# Interface changes in a nanobody designed against an ankyrin repeat domain-containing protein

The target was an ankyrin repeat domain-containing protein from Actinomycetota.

Target sequence, possibly a single domain: MSASDQLSLTLGPCFAVAVEDRFSPGLTGRTDRDYLSPPQPRDDALTLAALLLDSGADLDGDGPWQRALAGGRRTVRLVETDD

Starting nanobody, numbered sequentially along the chain: QVQLVESGGGLVQPGGSLRLSCAASGFTYDPDDIVMMGWFRQAPGQGLEAVAAILVGVGPTYYADSVKGRFTISRDNSKNTLYLQMNSLRAEDTAVYYCAAQENGLSWRPEDYDYWGQGTLVTVSS

A model of the two together, with the target as the first chain:
Amino acid sequence: MSASDQLSLTLGPCFAVAVEDRFSPGLTGRTDRDYLSPPQPRDDALTLAALLLDSGADLDGDGPWQRALAGGRRTVRLVETDD
Amino acid sequence: QVQLVESGGGLVQPGGSLRLSCAASGFTYDPDDIVMMGWFRQAPGQGLEAVAAILVGVGPTYYADSVKGRFTISRDNSKNTLYLQMNSLRAEDTAVYYCAAQENGLSWRPEDYDYWGQGTLVTVSS
């Protein structure tokens, strides 16, 4: 595989990591939040998603995945960029 | 009020090492909040470049391709201090390095960061 081919693989389709944090009303004063990462290669996006989920297992697919928060829940998914 | 103060810059020869520190104070956040901190640099006549970023309480999430394998971002939770360990330094690493923080965000883009230090100069020259 040439260096050019490796650059093409690195510049393949990109994904943003989308996060929705939702909290029980009136419980902690915390406000619902939406976050979106910059676009990045799929493997990097999956690594970020796993970190946000505190997951010890490899993630598969594009989500959605969920974890518990204190007084709420986090939902994470990958979103393919418009490009 | 959030304050960031960088230190550890200086003159070093190519192939050398430096460790930058960023003392952070004034953060008020829930442990489940998404807080990103990062190191940015600006070489003479250039724009800001993201160098490395870390998700507070979790770990590193970004390194620029030009620094991968040479630089390591880390954070000491007990001292509330962000570090950048710079090894195998090259002339092109010469820049003012800034510590920055973003409350409630997942970005390593400089325009998305809310709080900035004053910067510390790193000069790599023989």
């Amino acid at each position: 595989m040439s260096a050019s081919d490796q650059l093409s693989l690195t510049l393949g389709p990109c994904f943003a990591v989308a996060v929705e944090d939702r909290f029980s009303p009136g419980l902690t004063g915390r406000t619902d939040r939406d976050y979106l990462s910059p676009p990045q290669p799929r493997d990097d996006a999956l690594t970020l998603a796993a970190l946000l989920l505190d997951s010890g297992a490899d993630l598969d697919g594009d989500g959605p995945w969920q974890r518990a928060l204190a007084g709420g829940r986090r939902t994470v998914r990958l979103v393919e960029t418009d490009d | 009020q959030v304050q960031l103060v960088e230190s550890g810059g200086g003159l070093v020869q190519p192939g050398g090492s430096l460790r930058l520190s960023c003392a952070a104070s004034g953060f008020t956040y829930d442990p489940d909040d998404i807080v990103m901190m990062g190191w940015f640099r600006q070489a003479p006549g250039q724009g800001l470049e993201a160098v490395a970023a870390i998700l507070v309480g979790v770990g590193p999430t970004y390194y620029a391709d030009s620094v991968k394998g040479r630089f390591t971002i880390s954070r000491d939770n007990s001292k509330n201090t962000l570090y950048l360990q710079m090894n195998s330094l090259r002339a092109e690493d010469t820049a003012v390095y800034y510590c920055a923080a973003q409350e409630n965000g997942l970005s390593w883009r400089p325009e998305d960061y809310d709080y900035w230090g004053q910067g510390t100069l790193v000069t790599v020259s023989s």

All structures and outcomes were computed predictions, not experimental measurements.

## Asn104 to Phe and Leu106 to Met

In the binder's CDR3, Asn104 lay against target Arg33 and hydrogen-bonded to Tyr35, while Leu106 touched target Tyr35, Ser37 and Leu52. Changing them to Phe and Met was predicted to render the binder more potent, and this design became the running best. Phe104 kept only the Arg33 contact, Met106 additionally reached target Leu36, and the binder shifted position. Better hydrophobic packing may have helped, but neither change could be credited alone.

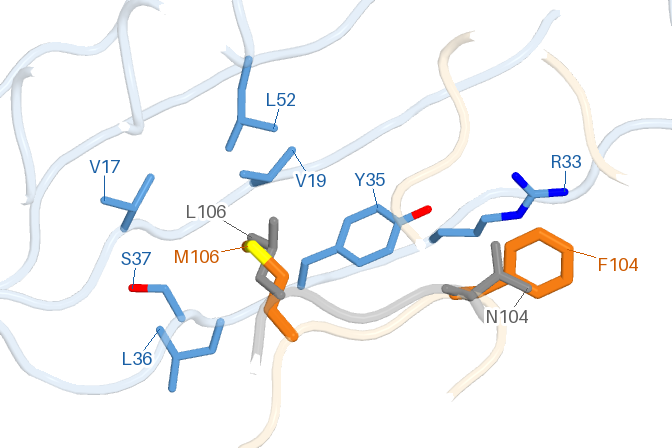
Asn104 to Phe and Leu106 to Met, with old side chains gray, new ones orange, and target residues including Arg33, Tyr35 and Leu52 blue. Throughout, dashed lines are the polar contacts of just the one model drawn; the text counts only contacts that most of the models share.

## Met106 to Gln

Binder Met106 touched target Tyr35, Leu36, Ser37 and Leu52. For the Gln variant, modelled binding was far worse. No reliable placement emerged. Gln is similar in length to Met, suggesting that its polar amide was poorly tolerated in this largely hydrophobic site.

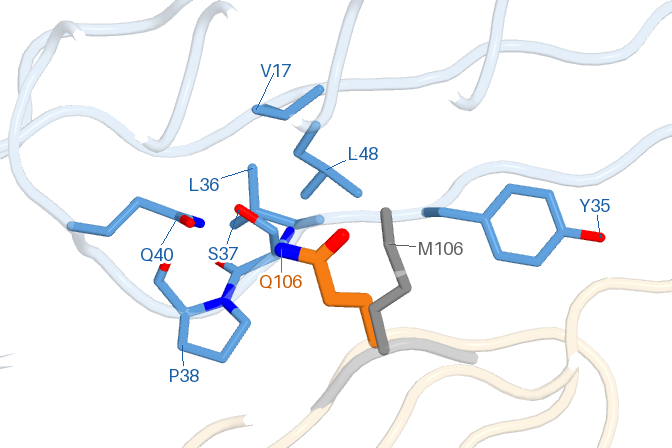
Met106 to Gln, overlaid on the earlier pose near target Tyr35, Leu36 and Ser37.

## Asp33 to Gln

Asp33, in CDR1, formed salt bridges with target Arg30 and Arg33. The sequence containing Gln was predicted to bind about as tightly and was not adopted. Gln33 only grazed the target, but binder Asp30 gained a bridge to Arg33, possibly compensating.

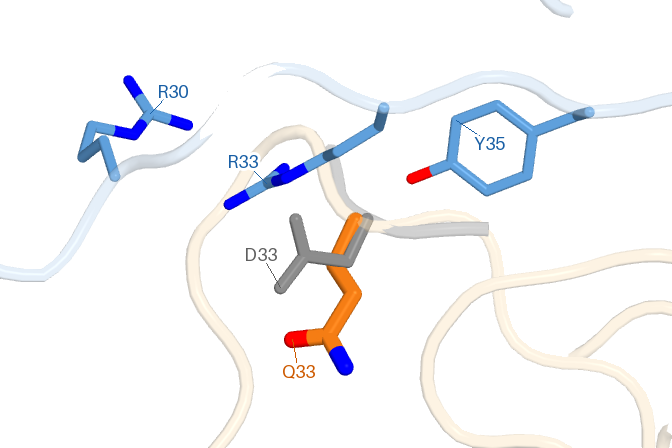
Asp33 to Gln, with target Arg30, Arg33 and Tyr35.

## Leu55 to Ile

Leu55, in CDR2, scarcely reached target Leu48. The Ile variant was kept, with better predicted binding. Ile55 settled against Leu48, binder Tyr62 gained a hydrogen bond to target Gln40, and binder Trp108 regained contact with target Pro38. Branching closer to the backbone probably fitted this surface better.

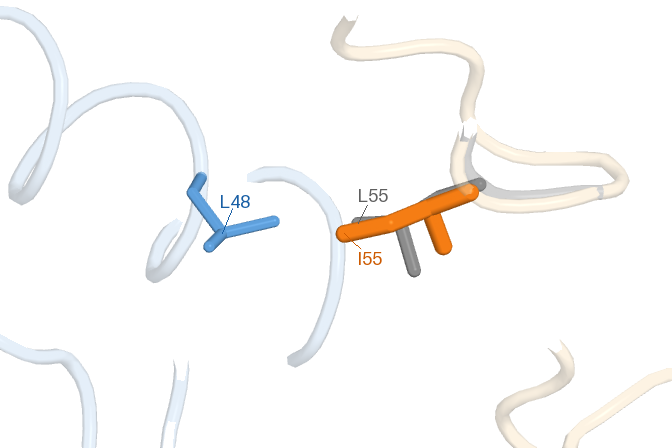
Leu55 to Ile, with target Leu48.

## Asp33 to Tyr

In the new running best, Asp33 paired with target Arg30. With Tyr in its place, the modelled interaction was undermined. Tyr33 touched target Phe23, Arg30 and Arg33 and hydrogen-bonded to the Thr31 backbone, while binder Asp30 lost its packing against Arg30. Since uncharged Gln had been tolerated, bulk seemed a likelier cause than lost charge.

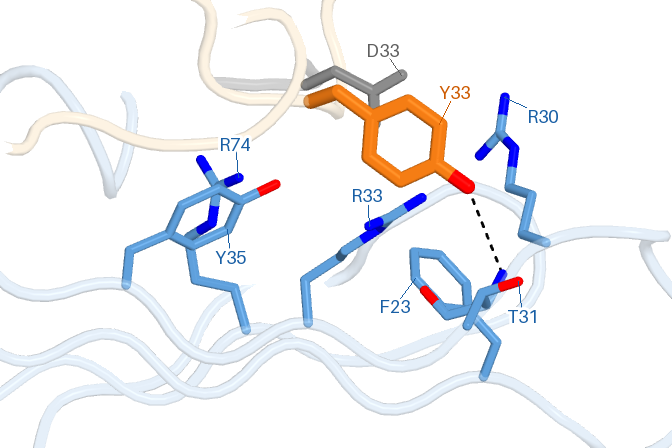
Asp33 to Tyr, with target Phe23, Arg30, Thr31 and Arg33.

## Asp33 to Pro, Pro60 to Met, Phe104 to Trp and Gly105 to Met

Binder Asp33 bridged to target Arg30, Pro60 touched target Leu48 and Leu51, Phe104 met target Arg33, and Gly105 grazed target Tyr35. The combination's computed effect on binding was strongly unfavorable. Pro33 held no stable contact, Met60 traded Leu51 for target Asp44, Trp104 added Tyr35, and Met105 remained peripheral. Binder Met106 lost target Leu52, suggesting disturbed packing that could not be assigned to one change.

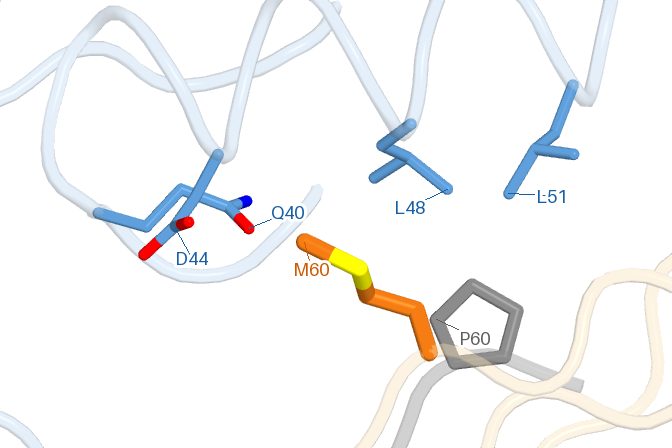
Pro60 to Met, with target Asp44, Leu48 and Leu51.

## Asp30 to Thr, Asp32 to Arg, Met36 to Asp and Phe104 to Met

Binder Asp30 and Asp32 both paired with target Arg30, Met36 brushed target Pro38, and Phe104 rested on target Arg33. These changes were predicted to render the binder far less potent. The complex could not be modelled with confidence. Removing two acids and placing Arg near the target's arginines may have caused repulsion.

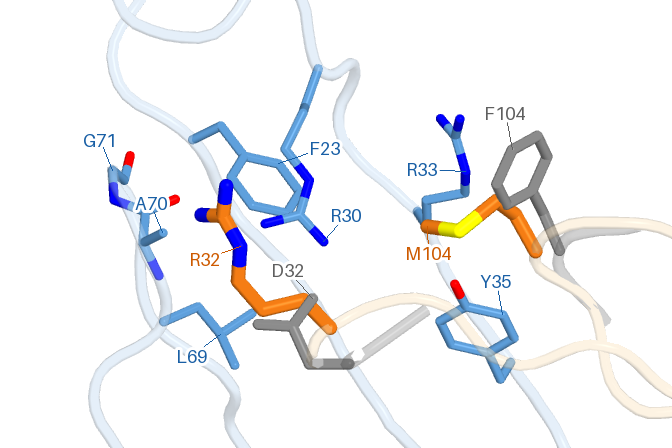
Asp32 to Arg and Phe104 to Met, overlaid on the earlier pose near target Arg30, Arg33 and Leu69.

## Ile34 to Tyr, Val58 to Leu, Phe104 to Leu and Met106 to Asn

Binder Ile34 nestled among target Val19, Tyr35, Leu52 and Arg74, sharing Tyr35 and Leu52 with binder Met106. Val58 touched target Leu51, and Phe104 target Arg33. For this variant, predicted binding was much worse. No dependable pose was found. Polar Asn106 echoed the Gln result, although crowding by Tyr34 could also have contributed.

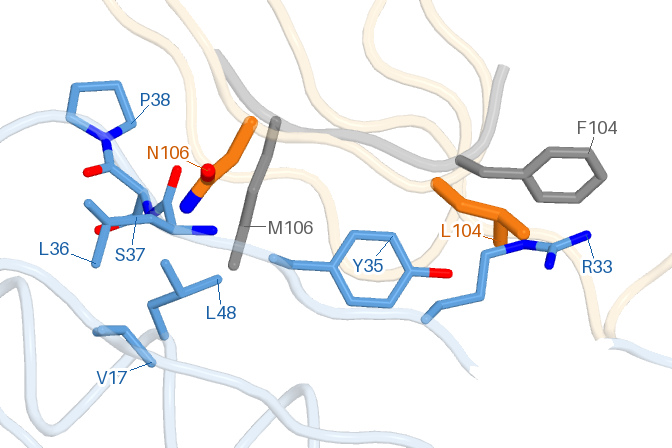
Met106 to Asn and Phe104 to Leu, overlaid on the earlier pose near target Arg33, Tyr35 and Leu36.

## Ile34 to Met, Pro60 to Trp, Gly105 to Phe and Met106 to Val

Binder Ile34 and Met106 both contacted target Tyr35 and Leu52, Pro60 covered target Leu48 and Leu51, and Gly105 skimmed Tyr35. The sequence containing all four changes was expected to bind far more loosely. Its placement was uncertain. All the new residues were hydrophobic, so poor shape matching was a plausible cause.

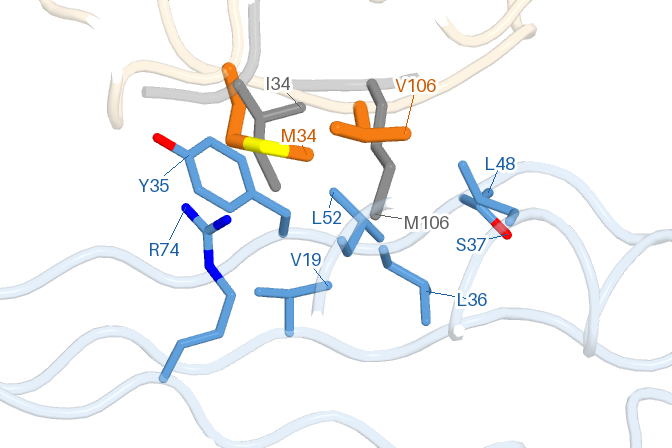
Met106 to Val and Ile34 to Met, with target Val19, Tyr35 and Leu52.

## Tyr62 to Phe and Phe104 to Trp

Binder Tyr62 touched target Pro38 and hydrogen-bonded to Gln40, while Phe104 lay on target Arg33. The variant was dropped for weaker predicted binding. Trp104 retained Arg33, whereas Phe62 kept Pro38 but lost Gln40. The missing hydroxyl was the likely cost, although this design did not isolate it.

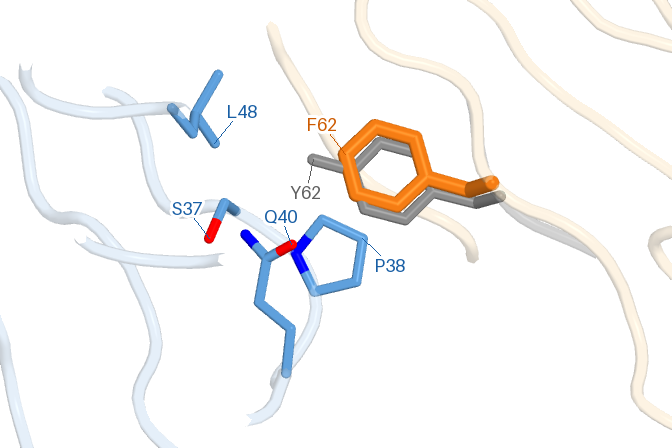
Tyr62 to Phe, with target Pro38 and Gln40.

## Pro60 to Val

Pro60, in CDR2, sat against Leu48 and Leu51 of the target helix. With Val there, the modelled interaction was reinforced, giving a new running best. Val60 touched only Leu48, and binder Asp32 switched its salt bridge from target Arg30 to Arg67. These contacts did not explain the gain.

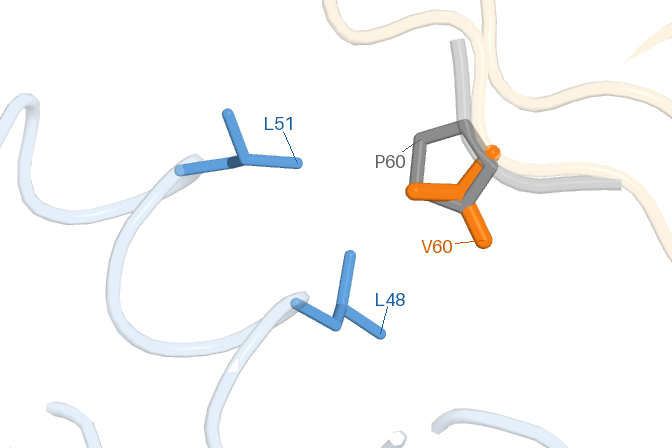
Pro60 to Val, with target Leu48 and Leu51.

## Gly105 to Phe

Gly105, in CDR3, made marginal contact with target Tyr35. Phe was evaluated here, and its predicted effect on binding was unfavorable. The ring merely brushed target Asp34 and Tyr35, so the loop may have lost useful flexibility for little packing in return.

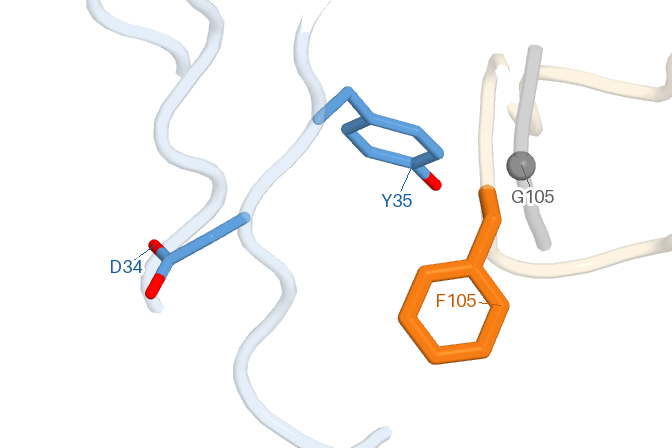
Gly105 to Phe, with target Asp34 and Tyr35.

## Asp30 to Glu, Gly57 to Ser, Glu103 to Leu and Trp108 to Phe

Binder Asp30 bridged to target Arg30 and Trp108 touched target Pro38, while Gly57 and Glu103 had no consistent partners. Together, the changes were predicted to render the binder more potent, and all were carried forward. Glu30 touched Arg30 without a salt bridge, binder Asp32 returned from target Arg67 to Arg30, and Phe108 kept Pro38. Ser57 and Leu103 gained no stable contacts, and the source of the improvement remained unclear.

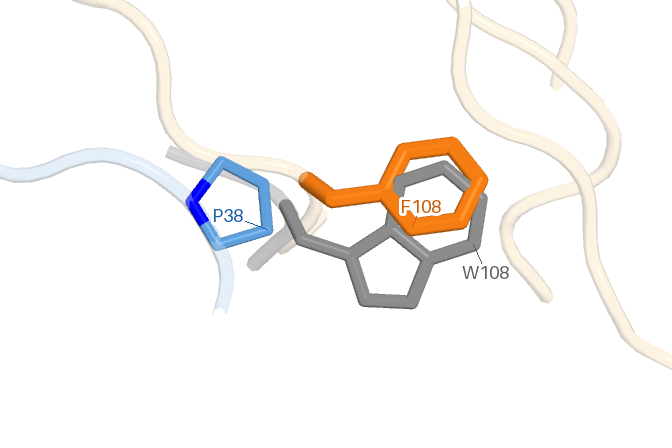
Trp108 to Phe, with target Pro38.

## Phe104 to Trp

Binder Phe104 rested on target Arg33. For the Trp variant, computed binding was essentially no different, and Phe stayed. The larger ring also reached target Tyr35, but Phe apparently supplied enough packing already.

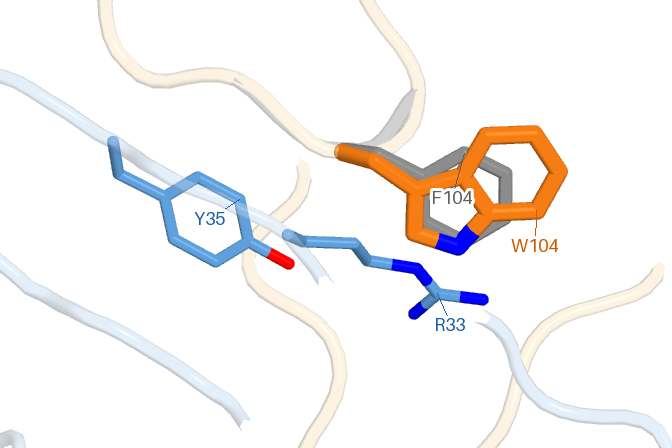
Phe104 to Trp, with target Arg33 and Tyr35.

## Asp32 to Met and Asp33 to Tyr

Both binder aspartates paired with target Arg30, and Asp32 also touched target Leu69 and made a backbone hydrogen bond to Arg74. The sequence containing Met and Tyr was predicted to bind much more loosely. No trustworthy pose resulted. Losing both salt bridges probably compounded the penalty seen earlier for Tyr33.

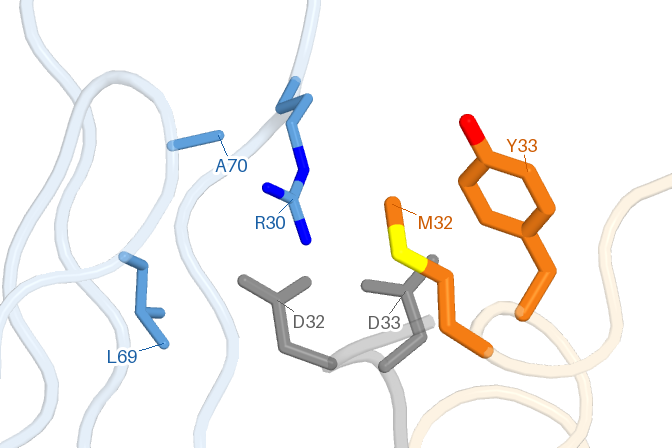
Asp32 to Met and Asp33 to Tyr, overlaid on the earlier pose near target Arg30, Leu69 and Ala70.

## Glu30 to Leu and Phe104 to Trp

Binder Glu30 and Phe104 touched target Arg30 and Arg33, respectively. The variant brought no clear gain or loss in predicted binding and was set aside. Leu30 kept the Arg30 contact, and Trp104 again added target Tyr35, suggesting that binder position 30 did not need a charge.

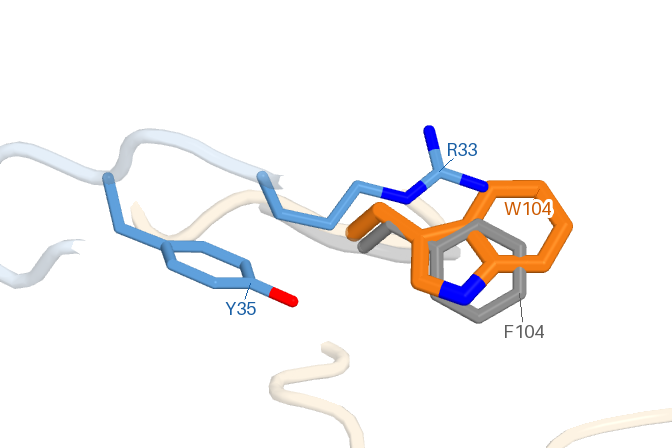
Phe104 to Trp, beside target Arg33 and Tyr35.

## Ile34 to Leu and Ile55 to Asp

Binder Ile34 contacted target Val19, Tyr35, Leu52 and Arg74, and Ile55 met target Leu48. These changes severely undermined the modelled interaction. Leu34 lost Val19 and Arg74, Asp55 made no lasting contact, and binder Tyr62 lost target Gln40. Both a charge beside Leu48 and altered branching at binder position 34 may have been costly.

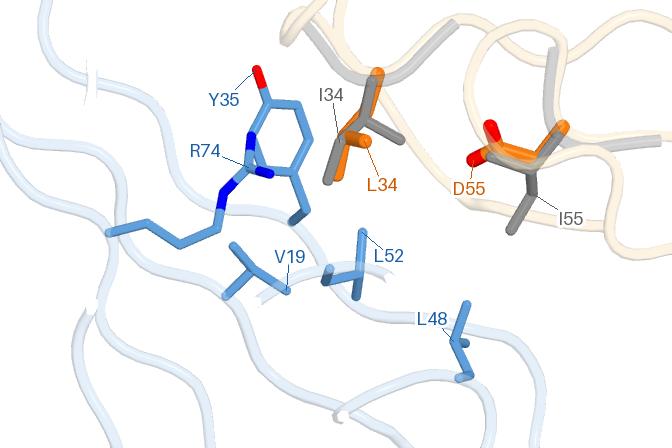
Ile34 to Leu and Ile55 to Asp, with target Val19, Tyr35, Leu48 and Leu52.

## Glu30 to Trp

Binder Glu30 lay against target Arg30. Trp was evaluated here, and its predicted effect was neutral, so Glu remained. Trp30 added target Thr28 and Ala70, while binder Phe108 lost target Pro38. The extra surface apparently offered no net benefit.

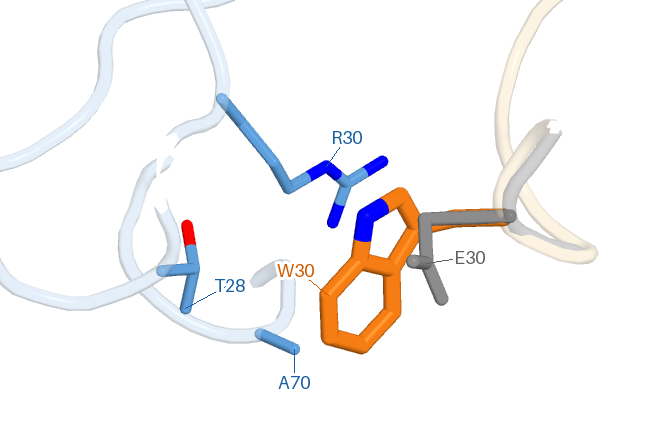
Glu30 to Trp, with target Thr28, Arg30 and Ala70.

## Phe108 to Thr

Phe108, in CDR3, leaned on target Pro38. Thr was predicted to leave the binder about as potent as the running best and was not adopted. Thr108 hardly reached Pro38, implying that the ring contributed little.

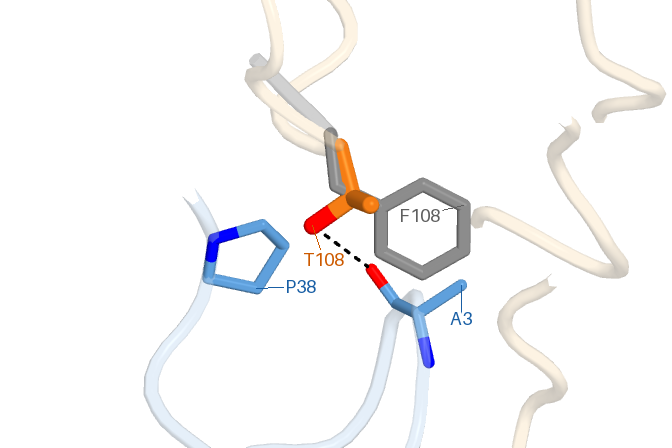
Phe108 to Thr, with target Ala3 and Pro38.

## The final design and what the predictions favored

The best design had far better predicted binding than the start. It carried Asp30 to Glu, Leu55 to Ile, Gly57 to Ser, Pro60 to Val, Glu103 to Leu, Asn104 to Phe, Leu106 to Met and Trp108 to Phe.

Final sequence: QVQLVESGGGLVQPGGSLRLSCAASGFTYEPDDIVMMGWFRQAPGQGLEAVAAIIVSVGVTYYADSVKGRFTISRDNSKNTLYLQMNSLRAEDTAVYYCAAQLFGMSFRPEDYDYWGQGTLVTVSS

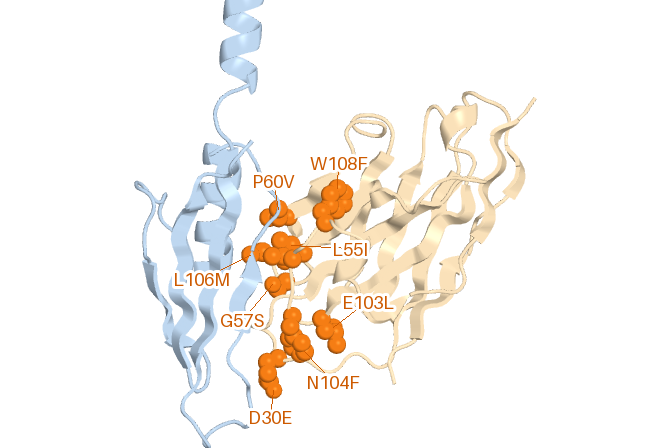
The final complex, with the target pale blue, the binder pale orange and side chains differing from the start as orange spheres.

The predictions favored closely fitted hydrophobic side chains: binder Ile34 and Met106 against target Val19, Tyr35 and Leu52, and binder Ile55, Val58 and Val60 against target Leu48 and Leu51. Around these, they favored acidic residues at binder positions 32 and 33 facing target Arg30, Tyr62 hydrogen-bonding to target Gln40, and Phe or Trp at 104 on target Arg33. Binder positions 30 and 108 accepted varied side chains.

Single changes argued against a polar amide at binder position 106 and bulky rings at 33 or 105. Combined changes argued, less directly, against replacing Asp32 or Ile34, placing an acid at 55, or removing the Tyr62 hydroxyl.